Side-chain preferences of a minibinder against adenosylhomocysteinase

A tyrosine, touched by both helices of the starting minibinder, marked one end of a largely helical site on adenosylhomocysteinase from Erwiniaceae. The target sequence used here may represent one domain of the enzyme. All complexes were modelled, and every binding outcome is a prediction drawn from them rather than a measurement.

Target sequence: MSDEERIKKLEETVNRLNVETLVLREILGQQIALNNLNYKGKFDDVLEALAKEYAGRGLEEGSNREIHDTIRQYIKYQDPAVD

Starting binder: EEEEEEEEEEEEEDEEYFEKEAEFLEDHLEIVDAIQSIIKSLLKILSSSPSGSDAVIKLQKILKKNAGTLKIIRILLKAQLKFVKKFLKKKKKK

The two are predicted to dock like this:
């Protein structure tokens, strides 16, 4: 088996894992949104506390900015509030 | 008083729903951990490859991005599971 053929097989595996990762993220987002409805927003308080924890660790360190920003994407959307 | 009993029955139905939610979250945590393990193995294989080609570098970038995404998914799944389990712990069925 040539190196080119080996690389192509790795590419196929990596692309499949990439799709699986994206699907998991979409499922997670839908589950979090459903839980916010079921818990009347109480899970948003947990997410906000978690986001503040990563901000307090320093947004410059490691992946903390990316983690913080992603968590905030799941906190109450900017869509018009019902109140 | 009768309304109080009905509220307890509704909480029991919610408890079954949340038990299924906890199982769903645990199952997905196992999937995330399995994929992360596979990604780590693939990155090790690619790092030991002498080819250093653009294709290898591209695959490494994709895998590292996916690993970062899964880390965030795991954090959120664990936070959600902890919240659901804390709620379930307050309710006992026997």
């Amino acid at each position: 088996m040539s190196d080119e053929e080996r690389i192509k097989k790795l590419e196929e595996t990596v692309n499949r894992l990439n799709v699986e990762t994206l699907v998991l993220r979409e499922i997670l987002g839908q589950q979090i949104a459903l839980n916010n409805l079921n818990y009347k927003g109480k899970f948003d308080d947990v997410l906000e506390a978690l986001a503040k924890e990563y901000a307090g660790r320093g947004l410059e360190e490691g992946s903390n900015r990316e983690i913080h920003d992603t968590i905030r994407q799941y906190i109450k959307y900017q869509d018009p509030a019902v109140d | 008083e009768e309304e109080e009993e009905e509220e307890e029955e509704e909480e029991e139905e919610d408890e079954e729903y949340f038990e299924k939610e906890a199982e769903f979250l645990e199952d997905h945590l196992e999937i995330v951990d399995a994929i992360q393990s596979i990604i780590k193995s693939l990155l090790k294989i690619l790092s030991s490859s002498p080819s250093g080609s653009d294709a290898v570098i591209k695959l490494q970038k994709i895998l590292k991005k996916n690993a970062g995404t899964l880390k965030i998914i795991r954090i959120l799944l664990k936070a959600q599971l902890k919240f659901v389990k804390k709620f379930l712990k307050k309710k006992k069925k026997k």

The tyrosine was target Tyr39. From it the site ran past Asn35, Leu28 and Asn18 to Leu10, with a second stretch around Ile67 and Tyr74. All edits were made in the binder, and each mutant was compared with the working design, the best found up to that point.

1. Phe18 to Leu and Asn66 to Asp were made together. Phe18 had rested on target Tyr39, while Asn66 had hydrogen-bonded to target Asn18 and packed against it and Thr21. The pair was expected to enhance affinity and became the working design. Both new residues kept their packing partners, although Asp66 lacked the hydrogen bond in this model. The contacts did not explain the gain, and neither edit could be credited alone.

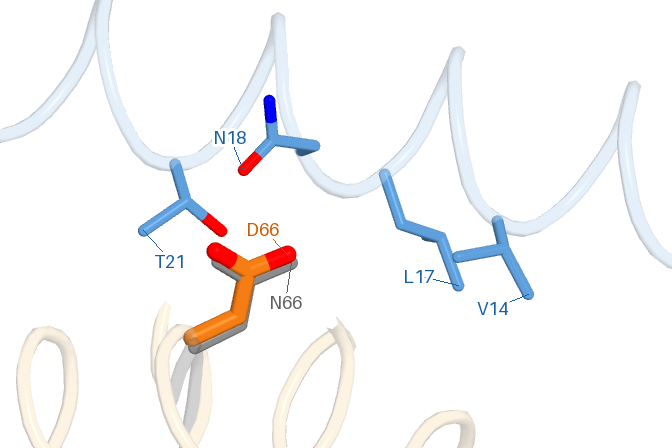
Asn66 to Asp beside target Val14, Leu17, Asn18 and Thr21, with the old side chain gray, the new one orange and target residues blue. Throughout, dashed lines are the polar contacts of just the one model drawn; a bond that most other predictions lack is treated as absent in the text.

2. Asp66 to Glu lengthened the side chain facing target Asn18 and Thr21, and Phe83 to Leu removed a ring lying against target Tyr39, Lys42, Phe43 and Val46. This mutant was expected to reduce affinity greatly. Glu66 exchanged Thr21 for Leu17 and bonded to the backbone of Asn18, which binder Ile62 no longer touched. Leu83 reached only Tyr39 and Phe43. Poorer fit at either position could have been responsible.

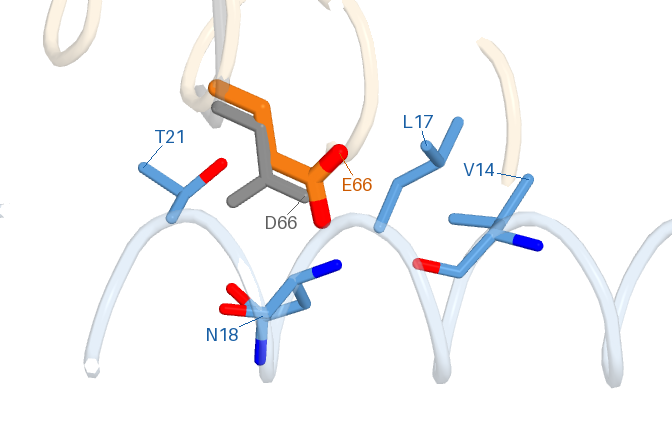
Asp66 to Glu with target Val14, Leu17, Asn18 and Thr21.

3. The next mutant combined Leu25 to Asn, His28 to Arg, Leu77 to Ala and Phe83 to Gly. Leu25 had grazed target Gln31, and His28 target Leu24 and Ile27. Leu77 had packed on target Leu28, and Phe83 on the patch around target Phe43. A reduction in affinity was expected. Arg28 bonded to Gln31, but Asn25, Ala77 and Gly83 scarcely met the target, and binder Phe24 lost its packing. The new bond probably could not repay the lost nonpolar surface.

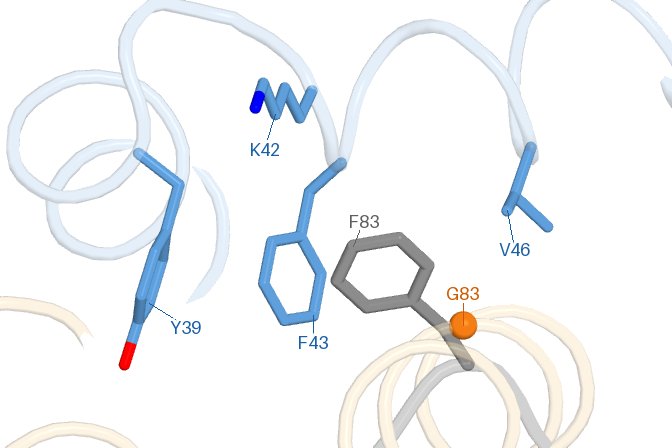
Phe83 to Gly with target Tyr39, Lys42, Phe43 and Val46.

4. Leu18 to Phe restored the ring beside target Tyr39, while Glu21 to Trp replaced a hydrogen-bonding partner of target Gln31 and Asn35. Together they were expected to reduce affinity. Phe18 still met Tyr39, but Trp21 merely packed on Asn35, and binder Phe83 lost Tyr39 and Lys42. The large indole may have suited these amides poorly and disturbed its neighbours.

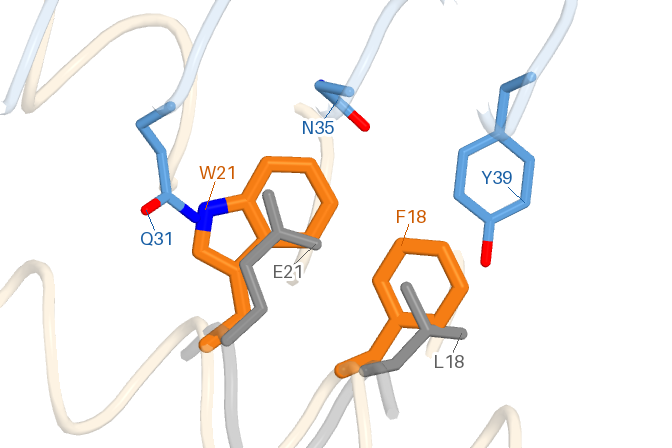
Glu21 to Trp and Leu18 to Phe with target Gln31, Asn35 and Tyr39.

5. Leu76 to Met, Leu77 to Ile, Gln80 to Phe and Phe83 to Leu all fell in the second helix. Both leucines had touched target Leu28, with Leu76 also reaching Ile32 and Tyr74. Gln80 had bonded to target Asn35 and packed on Gln31, Ile32 and Phe43, next to the patch covered by Phe83. The set was expected to reduce affinity. Ile77 kept Leu28, and Met76 and Phe80 reached target Leu47, but the Asn35 bond disappeared and Leu83 missed Tyr39 and Lys42. Deeper nonpolar contact apparently did not offset these losses.

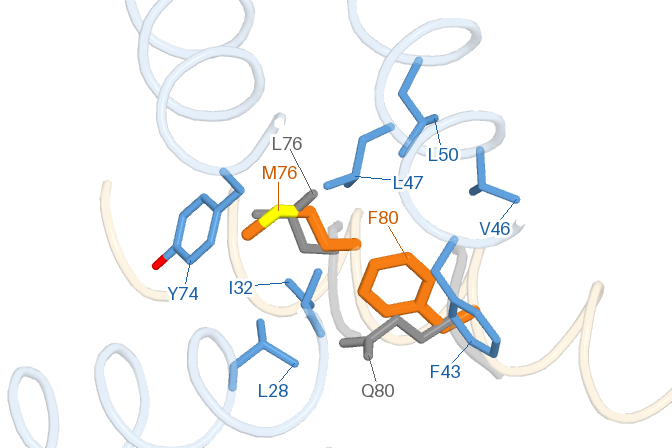
Gln80 to Phe and Leu76 to Met with target Leu28, Ile32, Phe43, Val46, Leu47, Leu50 and Tyr74.

6. Glu21 to Ala, Ile31 to Glu, Ala55 to Pro and Leu77 to Pro were combined. Glu21 had bonded to target Gln31 and Asn35, Ile31 and Leu77 had packed on target Leu24 and Leu28 respectively, and Ala55 had brushed target Ile7 and Glu11. Affinity was expected to be sharply reduced. No reliable binding arrangement emerged, so new contacts could not be assigned. Prolines within a helix and a charge facing a leucine were both plausible causes.

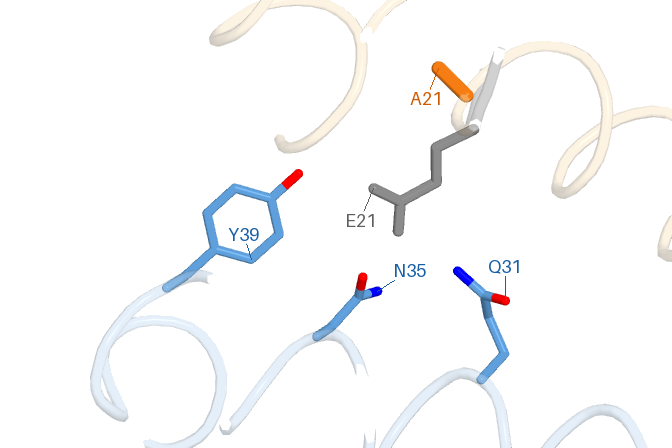
Glu21 to Ala, laid onto the earlier design's pose, with target Gln31, Asn35 and Tyr39.

7. Leu18 to Ile, Ile72 to Phe, Phe83 to Ile and Val84 to Met exchanged one nonpolar residue for another. Leu18 and Phe83 had shared target Tyr39, Ile72 had lain on target Glu66, Ile67 and Thr70, and Val84 had had no steady partner. The combination was expected to reduce affinity considerably. Ile18 kept Tyr39, while Phe72 shifted toward target Ile71 and Tyr74. Ile83 touched only Phe43 and Val46, although Met84 reached Tyr39 and Phe43. Shape therefore seemed to matter beyond hydrophobicity alone.

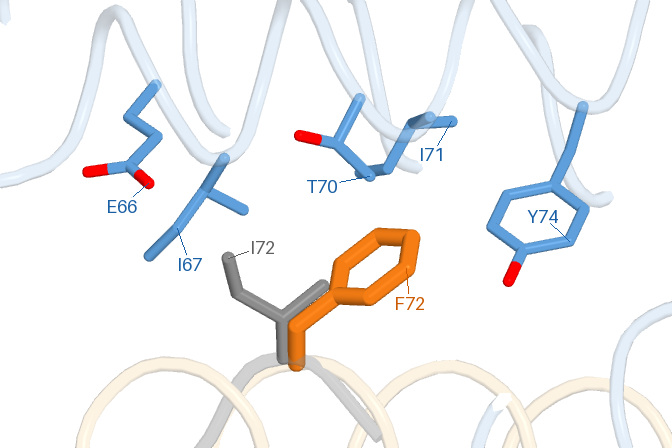
Ile72 to Phe with target Glu66, Ile67, Thr70, Ile71 and Tyr74.

8. Glu21 to Gly removed the side chain bonded to target Gln31 and Asn35, and Leu59 to Glu altered the one packed on target Leu10, Glu11 and Val14. These edits were expected to reduce affinity. Gly21 made no lasting contact, whereas Glu59 kept the same neighbours but brought its negative charge close to Glu11. Repulsion, lost hydrogen bonds and the low helix propensity of glycine may each have contributed.

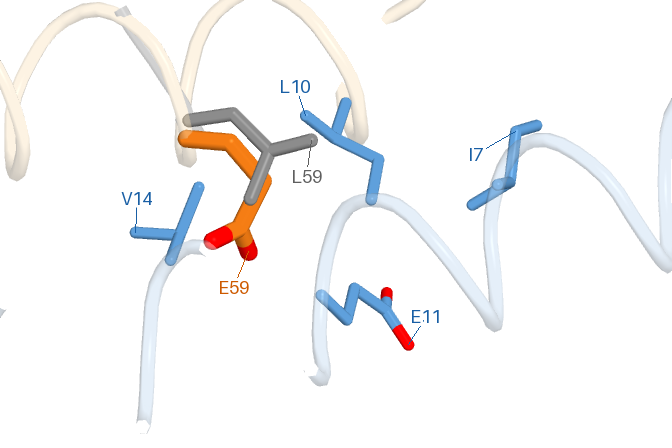
Leu59 to Glu with target Ile7, Leu10, Glu11 and Val14.

9. Leu59 to Met was tested alone at the same patch of target Leu10, Glu11 and Val14. It was expected to leave affinity essentially unchanged, and Leu59 was retained. Methionine touched the same residues, suggesting that a flexible nonpolar chain of similar size served about equally well.

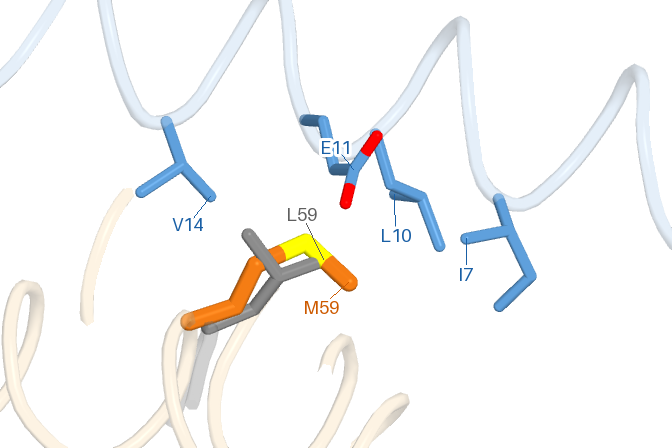
Leu59 to Met with target Ile7, Leu10, Glu11 and Val14.

10. Leu18 to His and Leu59 to Asn accompanied Ile72 to Leu and Ile75 to Met. Leu18 had touched target Tyr39, and Leu59 the patch around target Val14. Both isoleucines had met target Ile67, with Ile75 also reaching Leu50 and Tyr54. The mutant was expected to reduce affinity. His18 gained a hydrogen bond to Tyr39 and Asn59 kept the old neighbours, but neither Leu72 nor Met75 reached Ile67. Uncovering that residue, or placing an amide against Leu10 and Val14, may have outweighed the bond.

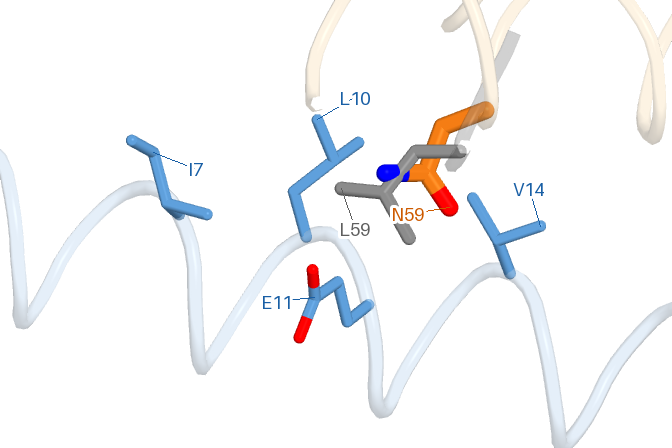
Leu59 to Asn with target Ile7, Leu10, Glu11 and Val14.

11. Glu10 to Arg, Phe24 to Tyr, Ile62 to Val and Asp66 to Asn were introduced together. Glu10 had made no steady contact, Phe24 had lain on target Ile27 and Gln31, Ile62 on target Val14 and Asn18, and Asp66 on target Asn18 and Thr21. Reduced affinity was the expected result. Arg10 and Tyr24 left the contacts as they were, but Val62 lost Asn18 and Asn66 lost Thr21. Thinner packing in that region was a possible explanation.

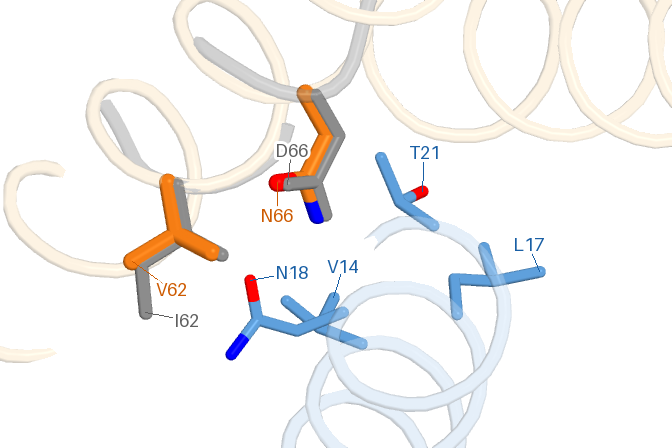
Asp66 to Asn and Ile62 to Val with target Val14, Leu17, Asn18 and Thr21.

12. Glu10 to Asp changed a residue without a regular partner, and Leu42 to Asn one that only skimmed target Leu10, Thr13, Val14 and Leu17. Little change in affinity was expected, and the working design stood. Asp10 remained unengaged and Asn42 made only glancing contacts, so both positions were probably peripheral.

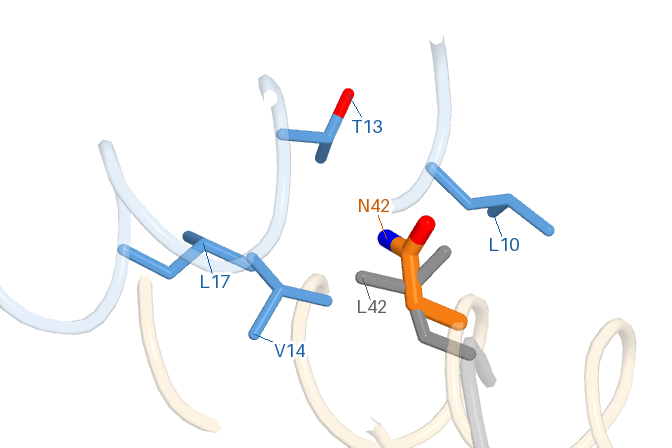
Leu42 to Asn with target Leu10, Thr13, Val14 and Leu17.

13. Ile38 to Gln put a polar side chain in place of one packed on target Leu17. Affinity was expected to stay about level, and the edit was not kept. Gln38 preserved that packing and bonded to target Arg16, while binder Ile35 gained contact with target Glu20. The bond may simply have balanced the cost of removing water from the amide.

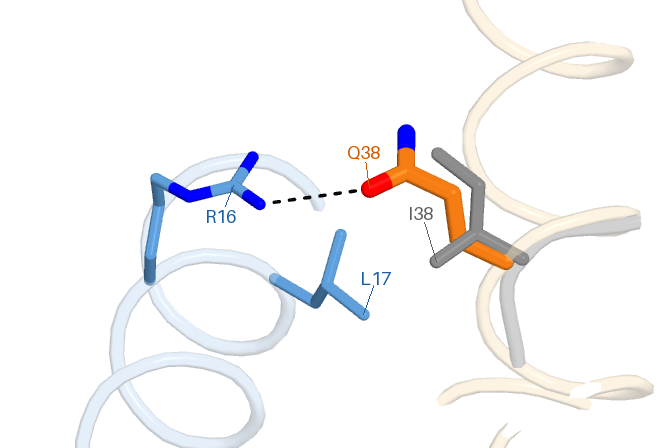
Ile38 to Gln with target Arg16 and Leu17.

14. Leu76 to Met was paired with Ala79 to Phe. Leu76 had packed on target Leu28, Ile32 and Tyr74, whereas Ala79 had barely reached target Phe43, Val46 and Leu50. The pair was expected to reduce affinity. Phe79 settled against Val46 and Leu50, but Met76 traded Ile32 and Tyr74 for Ile71. Binder Gln80 also lost Ile32 and Phe83 lost Lys42, suggesting that the added bulk displaced neighbouring side chains.

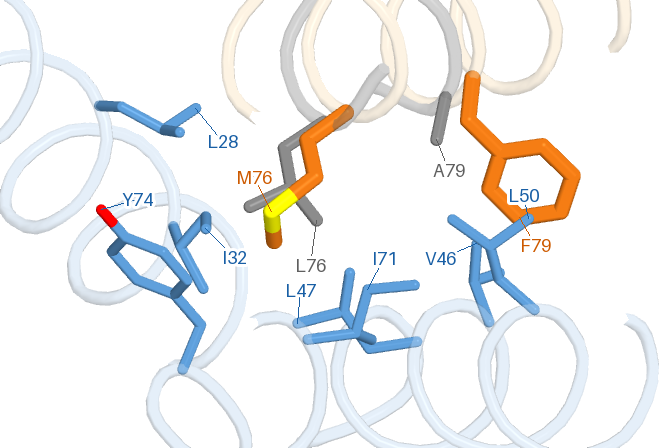
Leu76 to Met and Ala79 to Phe with target Leu28, Ile32, Val46, Leu47, Leu50, Ile71 and Tyr74.

15. Gln80 to Leu replaced the amide that bonded to target Asn35 and packed on Gln31, Ile32 and Phe43. This single edit was expected to enhance affinity and was carried into the working design. Leu80 packed against all these residues, and binder Val32, Ala79 and Phe83 gained contacts with target Leu24, Phe43 and Asn35 respectively. The gain came despite losing the Asn35 bond and the bond from binder Glu21 to Gln31. A medium-sized nonpolar side chain probably suited Ile32 and Phe43 better than an amide did.

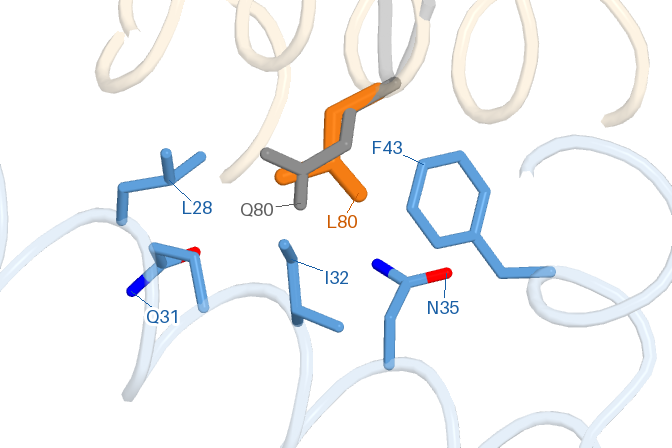
Gln80 to Leu with target Leu28, Gln31, Ile32, Asn35 and Phe43.

16. Glu21 to Leu changed a residue that now only brushed target Gln31, Asn35 and Tyr39. It was expected to reduce affinity. Leu21 made little contact, binder His28 and Val32 lost their packing, and binder Asp66 lost a hydrogen bond to target Asn18 that the working design had regained. The local contacts explained little, although a polar residue may have been preferable beside the target's amides.

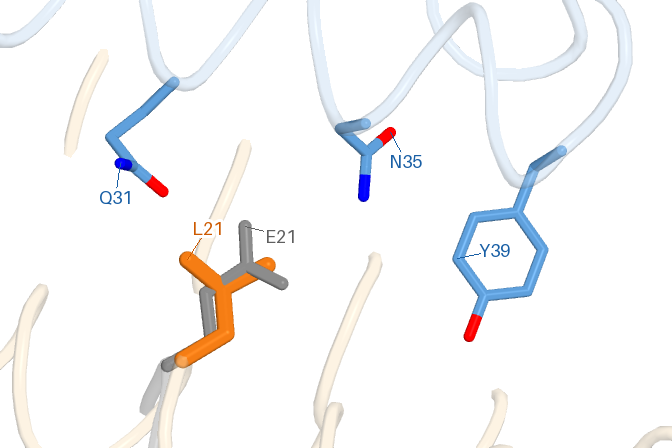
Glu21 to Leu with target Gln31, Asn35 and Tyr39.

17. Leu59 to Met was repeated with Leu80 present, where Leu59 still lay on target Leu10, Glu11 and Val14. No appreciable change in affinity was expected, so leucine stayed. Met59 kept the same partners. The bond from binder Asp66 to target Asn18 disappeared, which suggested that it was not decisive by itself.

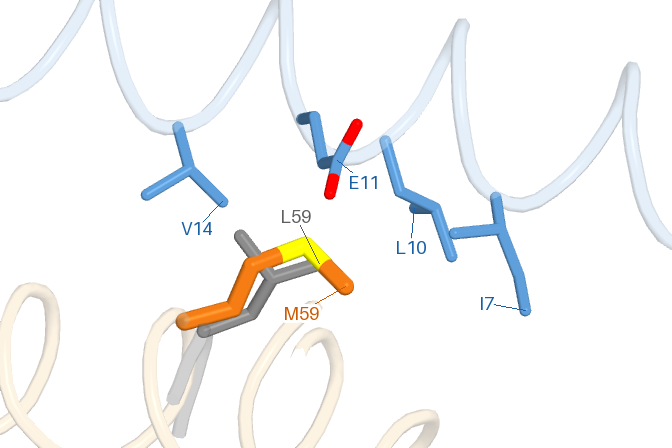
Leu59 to Met with target Ile7, Leu10, Glu11 and Val14.

18. His28 to Leu, Ala55 to Thr, Gly68 to Met and Phe87 to Gln were made together. His28 had packed on target Ile27, Ala55 had grazed target Ile7 and Glu11, Gly68 had lacked a steady partner, and Phe87 had just reached target Lys42. The mutant was expected to enhance affinity and became the working design. Leu28 kept Ile27, Thr55 packed on Ile7 and Glu11, Met68 met target Ser63 and Glu66, and Gln87 rested on target Tyr39. Although binder Val32 lost Leu24 and Phe83 lost Val46, broader coverage of the site's edges probably helped. No edit was isolated.

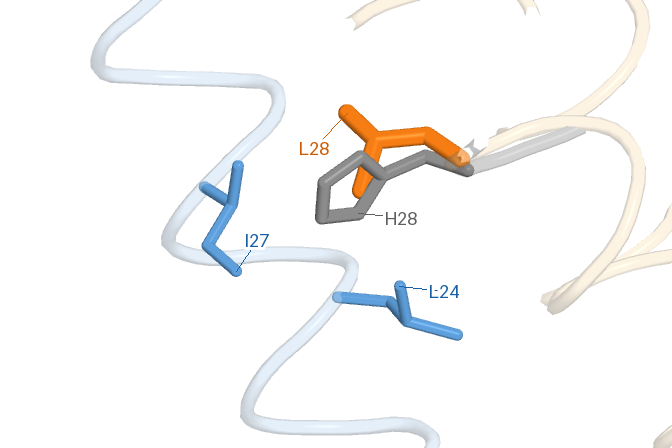
His28 to Leu with target Leu24 and Ile27.

This mutant was the best overall. Its interface was modelled with confidence, and it was expected to enhance affinity greatly over the starting binder. It carried Leu18, Leu28, Thr55, Asp66, Met68, Leu80 and Gln87.

Final binder: EEEEEEEEEEEEEDEEYLEKEAEFLEDLLEIVDAIQSIIKSLLKILSSSPSGSDTVIKLQKILKKDAMTLKIIRILLKALLKFVKKQLKKKKKK

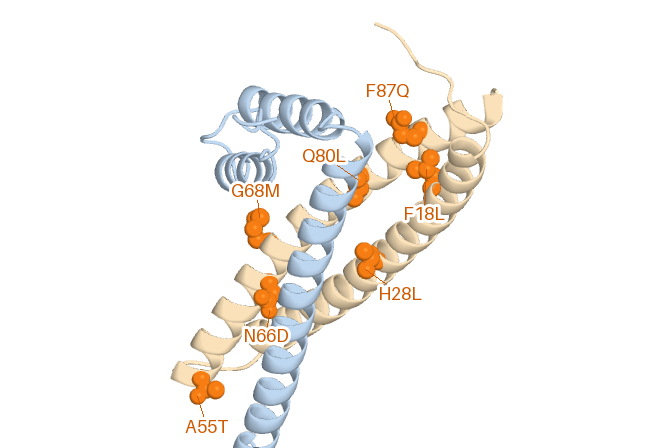
The whole final complex, with the target pale blue, the binder pale orange and side chains that differ from the start as orange spheres.

The predictions favored a largely nonpolar face on the binder's second helix. Leu59 or methionine suited target Leu10 and Val14, Ile72 and Ile75 covered target Ile67, and Ile73, Leu76 and Leu77 gathered around target Leu28. Leucine at binder position 80, against target Phe43, was the only gain traced to a single edit. Every mutant lacking the Phe83 ring fared worse, though each carried other edits. The favored design also kept Ile62 and Asp66 at target Asn18, with Leu18, Phe24, Leu28 and Ile31 supporting the interface from the first helix.

Polar residues were tolerated at binder positions 38 and 42, and glutamate was preferred at position 21. On the weaker evidence of combined edits, the predictions argued against helical prolines, a negative charge beside target Glu11, a longer acid at binder position 66, and aromatic rings at binder positions 72, 79 and 80. Overall, they favored closely fitted packing over added bulk or extra hydrogen bonds.